The starting design is a 65-residue helical minibinder set against a putative prophage phiRv2 integrase from Bacillota, possibly just one domain of that protein.

Target sequence: MQAVDCPDQVKTIYNVLFWTGIRIGELLALTLNDFDFDKCTLRINKTYTRHKKTDLIQDPKTEKSNRTISIPLFLKEDINTHISKLYDYSPDERLFNIYKDAIGYYIDKYSPIAGVHRIRVHDLRHSHASLLINLGEPPLLIQERLGHENIETTLNTYSHLYPNQQAKLADKLQQTFINSTISVR

Starting binder: MSYAEELKEAKEELRKAIEEGKPKITIFLLWGVAASIITKARSKDPEIRKYYEEAAELVLEVFRR

The binder leans mainly on its second and third helices. Helix 2 runs from target Y14, F18 and W19 past S127 to H160 and L161, while helix 3 lies along target S130, L131, N134 and L135. Binder R42, in the connecting loop, hydrogen-bonds to the backbone of target N156.

All structures and all changes in binding here are computed, and none has been checked by measurement. Each candidate mutates the best binder so far, the incumbent, and is compared with it.

## Candidate 1: I25A and W31F

In helix 2, I25 rests on target Y14, while W31 packs against target F18, S127 and S130 and hydrogen-bonds to the S127 backbone. Shrinking both is predicted to improve binding, and this becomes the incumbent.

A25 only grazes Y14, and F31 keeps F18 and S127 without the hydrogen bond. Binder F28, A35 and T39 gain contacts with target N15, S127 and H126, respectively, so the smaller side chains may let the helix settle closer.

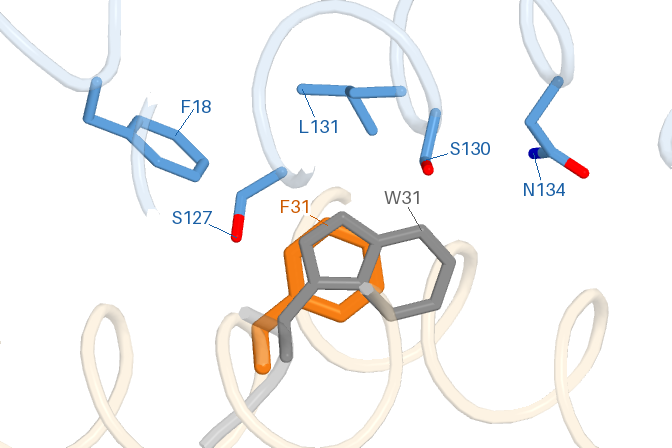
W31F near target F18, S127 and S130, with the old side chain gray, the new one orange and the target's residues blue. Only one of the repeated predictions is pictured each time, with dashes for its possible hydrogen bonds; the text counts only contacts that most of the models share.

## Candidate 2: F28Y and I38H

F28 lies against target N15 and F18. Farther along helix 2, I38 packs on target L161 and makes a backbone hydrogen bond to H160. Predicted binding is weaker with the pair, so the incumbent stays.

Y28 adds a hydrogen bond to target W19, but H38 loses the one to H160, and binder T39 and K44 lose contacts too. Either new polar group may be poorly suited to its largely hydrophobic surroundings.

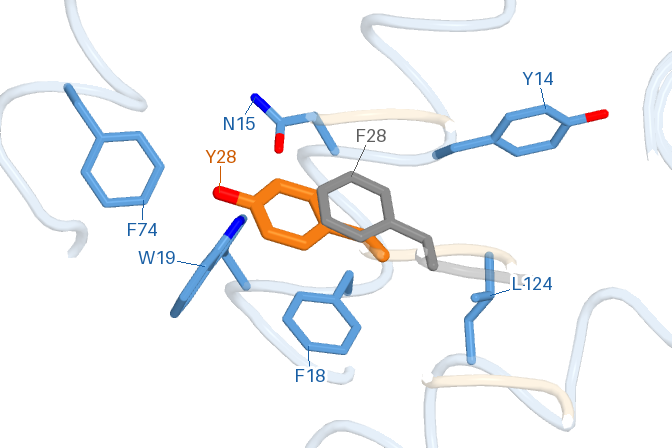
F28Y beside target N15, F18 and W19.

## Candidate 3: S36I and S43E

Both serines are marginal: S36 in helix 2 brushes target D123, and S43 in the loop brushes target H160. The candidate is inferior by the score and is dropped.

No reliable pose emerges. Isoleucine might sit badly beside an aspartate, but such faint original contacts explain little.

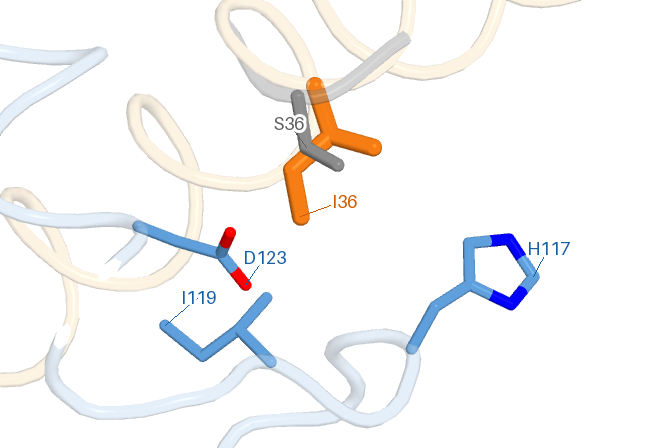
S36I near target H117, I119 and D123.

## Candidate 4: F31Q and T39L

F31 presses on target F18 and S127, and T39, late in helix 2, on target H126. These mutations are expected to hurt, and neither is kept.

Again the binder cannot be placed with confidence. Replacing a ring that meets F18 with a polar amide is a plausible cost, though the leucine could contribute.

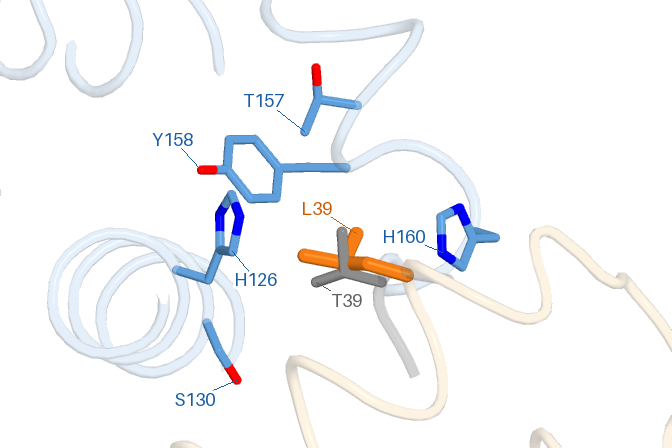
T39L among target H126, S130, T157 and H160.

## Candidate 5: F28P, L30N and G32T

Along helix 2, F28 touches target N15 and F18, L30 touches target P112, and the backbone of G32 hydrogen-bonds to target S127. Predicted binding is much weaker, and the incumbent stands.

There is no dependable pose to inspect. Proline removes a backbone hydrogen-bond donor, asparagine removes hydrophobic surface and threonine adds bulk, and this candidate alone cannot separate those effects.

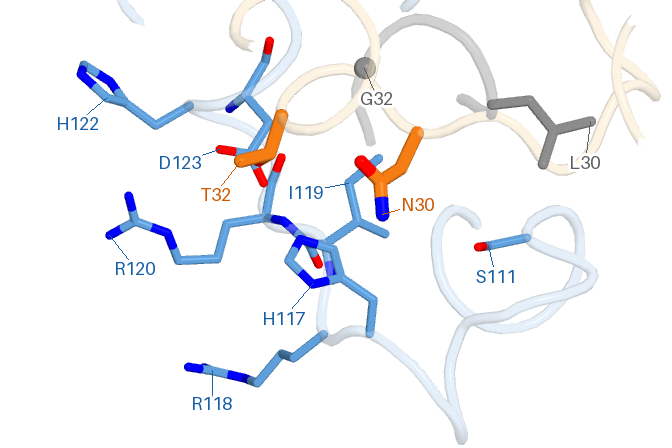
G32T and L30N, with the variant laid onto the earlier design's pose, near target S111, H117, I119 and D123.

## Candidate 6: L30I, K44R and E53L

L30 sits on target P112, K44 in the loop on target H160, and E53 in helix 3 just reaches target N134. The combination is computed to be unfavorable and is set aside.

I30 and L53 keep much the same contacts, and R44 adds hydrogen bonds to the backbone of target S159 and Y162. Binder T39 loses target H126 and binder R49 loses target P163, but with other gains elsewhere, the contacts give no clear explanation.

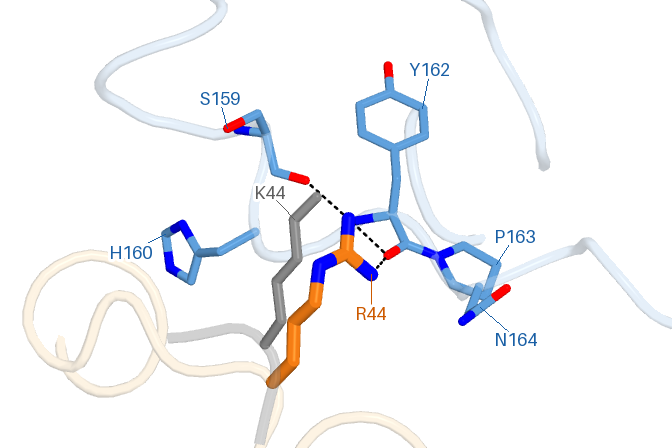
K44R beside target S159, H160 and Y162.

## Candidate 7: F28P and G32T

F28 still lies on target N15 and F18, and G32 offers target S127 only its backbone. This pair is far superior by the score and becomes the incumbent.

P28 retains just F18, but T32 packs against target I119, D123, L124 and S127 and hydrogen-bonds to S127. Threonine probably fills space that glycine left empty, with a methyl for packing and a hydroxyl for the serine, although the two mutations share the result.

Candidate 5 differs only by L30N, so that mutation accounts for the gap between them. Position 30 apparently needs hydrophobic character, or tolerates asparagine poorly within the helix.

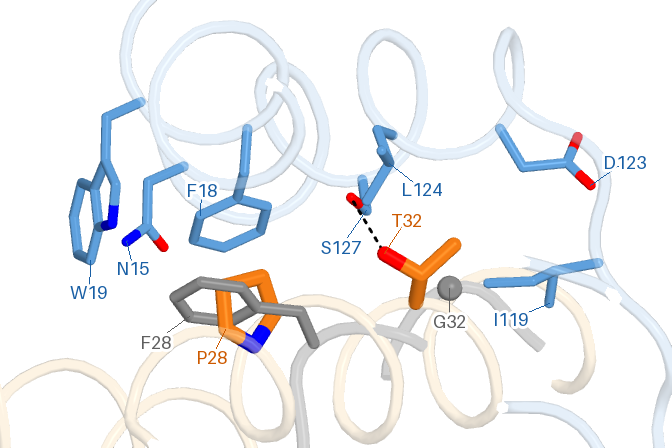
G32T and F28P with target F18, I119, D123, L124 and S127.

## Candidate 8: L30F and I37R

In the new incumbent, L30 contacts target A114 and I37 contacts target H117. Predicted binding is essentially unchanged, and the mutations are not carried forward.

F30 shifts to target G115 and V116, while R37 scarcely reaches H117. Binder E13 and K22 gain hydrogen bonds as binder Y52 loses one, so gains and losses may cancel.

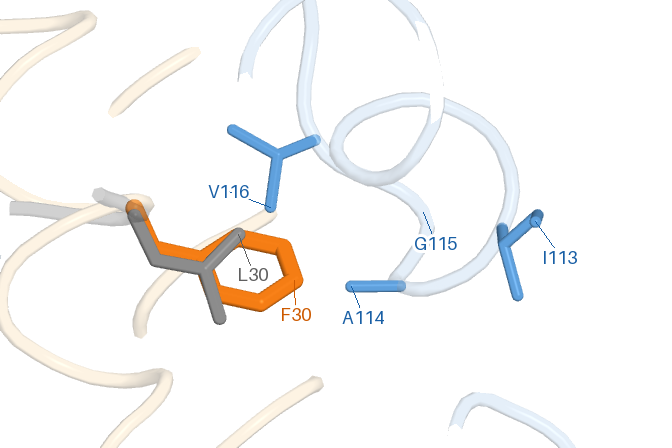
L30F beside target A114, G115 and V116.

## Candidate 9: F31V and R49F

F31 now meets target F18, S127 and L131. R49, in helix 3, hydrogen-bonds to the backbone of target L161 and rests on P163. The pair is predicted to impair binding severely and is discarded.

The model finds no convincing pose. Valine is probably too short to replace the ring, and a phenylalanine side chain cannot supply arginine's hydrogen bond; either loss could matter.

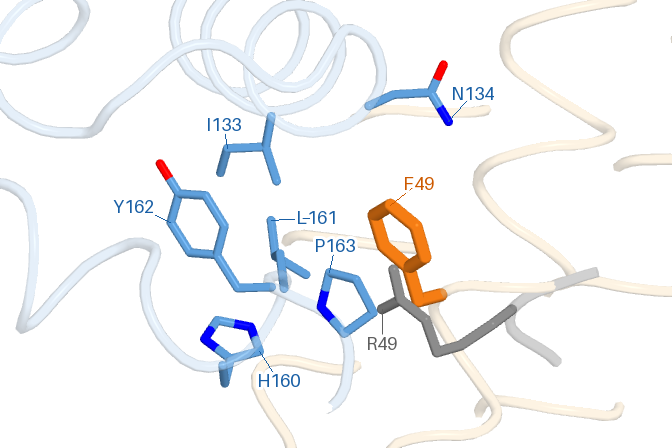
R49F near target H160, L161, Y162 and P163.

## Candidate 10: K44A, Y52W and F63I

K44 skims target H160, Y162 and N164. In helix 3, Y52 packs on and hydrogen-bonds to target S130, and F63 meets target W19 and F74. Together the mutations are computed to be favorable, and all three enter the incumbent.

A44 makes no lasting contact, I63 keeps W19 and F74, and W52 spreads over target S130, N134 and L161. Binder V33 also picks up target I113 and I119. Broader packing may outweigh the tyrosine's lost hydrogen bonds.

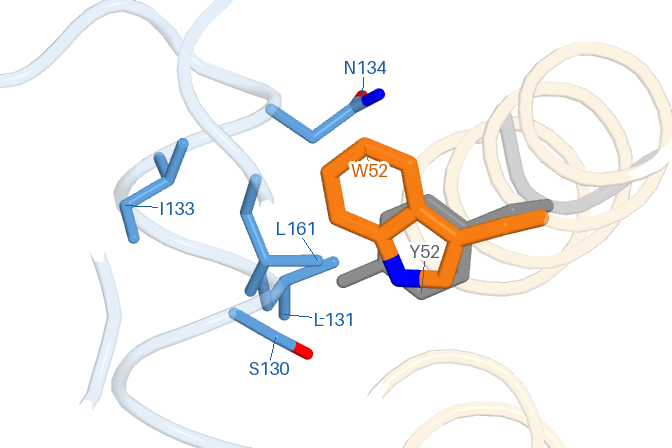
Y52W against target S130, N134 and L161.

## Candidate 11: E6Q and P28I

E6, in helix 1, lies against target H117, and P28 against target F18. Predicted binding is stronger, making this the incumbent.

Q6 largely withdraws from H117, while I28 touches target N15 as well as F18. Isoleucine may fit this patch better and steady the helix by restoring a backbone donor, though removing the charge at position 6 could also help.

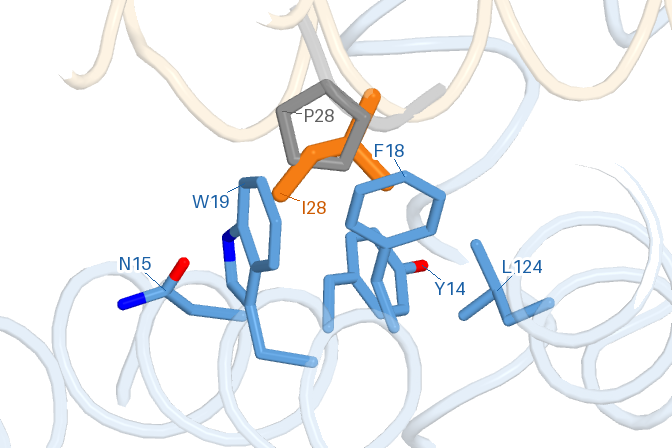
P28I beside target N15 and F18.

## Candidate 12: I28F and T32G

Both positions revert to their starting residues. I28 covers target N15 and F18, and T32 nestles among target I119, D123, L124 and S127. The reversal is expected to hurt greatly and is rejected.

F28 trades N15 for W19, and G32 is left with a backbone hydrogen bond to S127. Binder E13 and L30 lose target I113, and binder T26 loses target Y110. Emptying the threonine's site while enlarging position 28 probably unseats this stretch of helix.

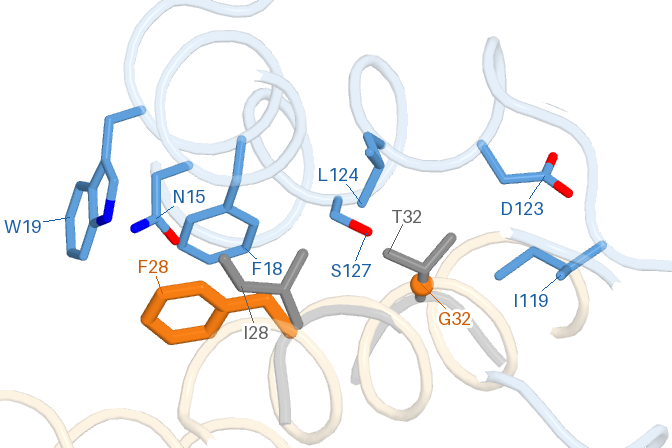
I28F and T32G with target F18, W19, I119, L124 and S127.

## Candidate 13: K24A and E53Q

K24, early in helix 2, only grazes target D78, as E53 does target N134. The candidate is inferior by the score, so the incumbent holds.

A24 has no consistent contact, and Q53 remains marginal. Lost attraction between the lysine and D78 is conceivable, but the contacts hardly account for the result.

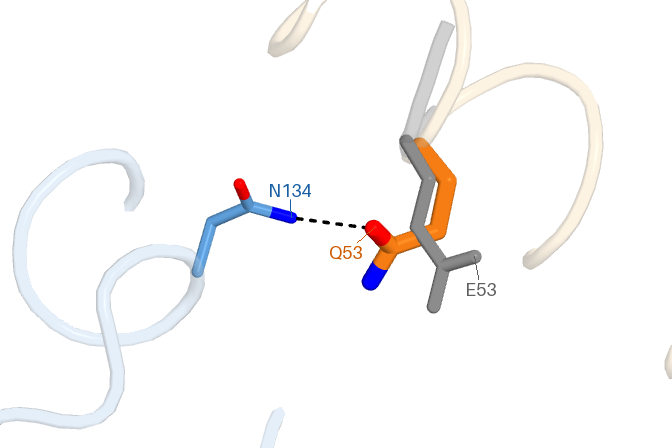
E53Q near target N134.

## Candidate 14: I28G, L29F and L30N

These neighbors in helix 2 all meet the target: I28 at N15 and F18, L29 at Y14, I107, Y110 and S111, and L30 at I113. Predicted binding is far weaker, and none is retained.

F29 still packs widely, now reaching target I119 and L124, but G28 barely meets the surface and N30 loses steady contact. Stripping two hydrophobic side chains is the likely cost, consistent with the earlier effect of L30N.

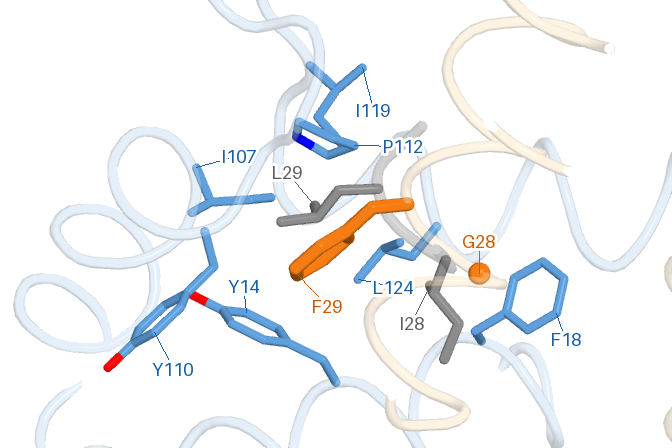
L29F and I28G among target Y14, F18, I107, Y110 and L124.

## Candidate 15: T32S and S36Q

T32 packs on target I119, D123, L124 and S127, hydrogen-bonding to the last, while S36 brushes target I119. The pair is predicted to impair binding and is not adopted.

S32 keeps the S127 hydrogen bond but packs only on I119, and Q36 gains a hydrogen bond to D123. This suggests that threonine's methyl matters beyond its hydroxyl, though S36Q may share the blame.

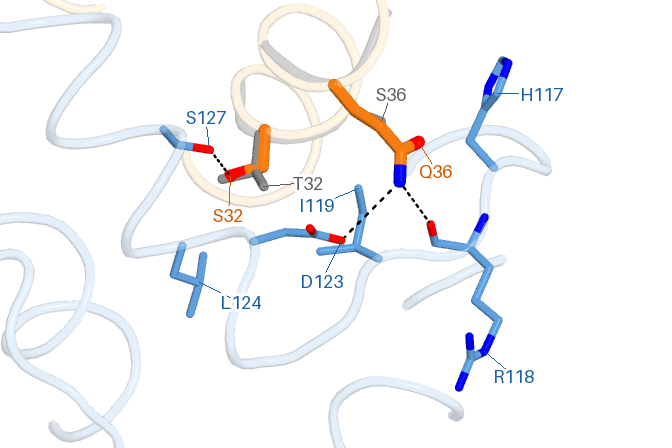
T32S and S36Q near target I119, D123, L124 and S127.

## Candidate 16: I28F and I63L

I28 sits on target N15 and F18, and I63, near the end of helix 3, on target W19 and F74. The change is computed to be unfavorable, leaving the incumbent in place.

F28 again moves to F18 and W19, while L63 leaves W19 and F74 for target L131. Binder E13 and T26 lose their contacts, as in candidate 12, hinting that a ring at position 28 displaces the binder even with T32 present.

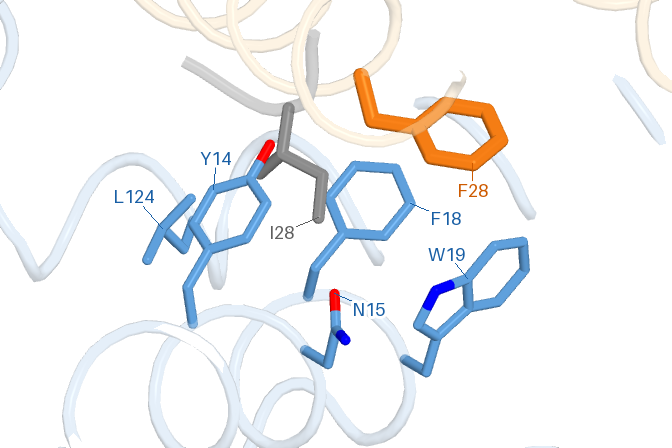
I28F beside target N15, F18 and W19.

## The final design and what the target wants

Candidate 11 is the best overall. It carries E6Q, I25A, F28I, W31F, G32T, K44A, Y52W and F63I, has a confidently modelled interface, and is predicted to bind far more strongly than the start.

Final binder: MSYAEQLKEAKEELRKAIEEGKPKATIILLFTVAASIITKARSADPEIRKYWEEAAELVLEVIRR

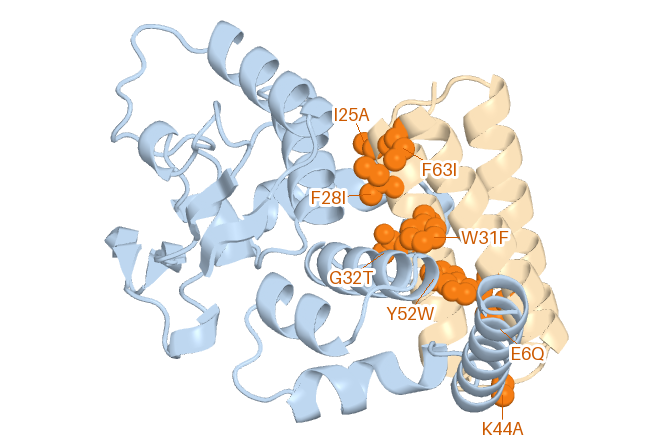
The whole final complex, with the target pale blue, the binder pale orange and side chains that differ from the start as orange spheres.

The predictions favor a closely seated, mostly hydrophobic helix 2. At binder position 32 they prefer threonine, which packs among target I119, D123 and L124 while hydrogen-bonding to S127. Position 31 suits phenylalanine against target F18 and L131, and position 28 a medium aliphatic side chain against N15 and F18. Binder L29, L30 and V33 cover the target surface around Y110, I113 and I119.

On helix 3, the favored arrangement has tryptophan at 52 over target S130, leucine at 60 against L131 and L135, and isoleucine at 63 against W19 and F74. Binder R42 and R49 hydrogen-bond to the target backbone at N156 and L161.

The clearest thing to avoid is asparagine at 30. Because mutations came in groups, the evidence is less direct against glycine or serine at 32, glycine or an aromatic ring at 28, and glutamine or valine at 31. Extra peripheral hydrogen bonds repeatedly come without predicted benefit, so the predictions favor securing the central packing first.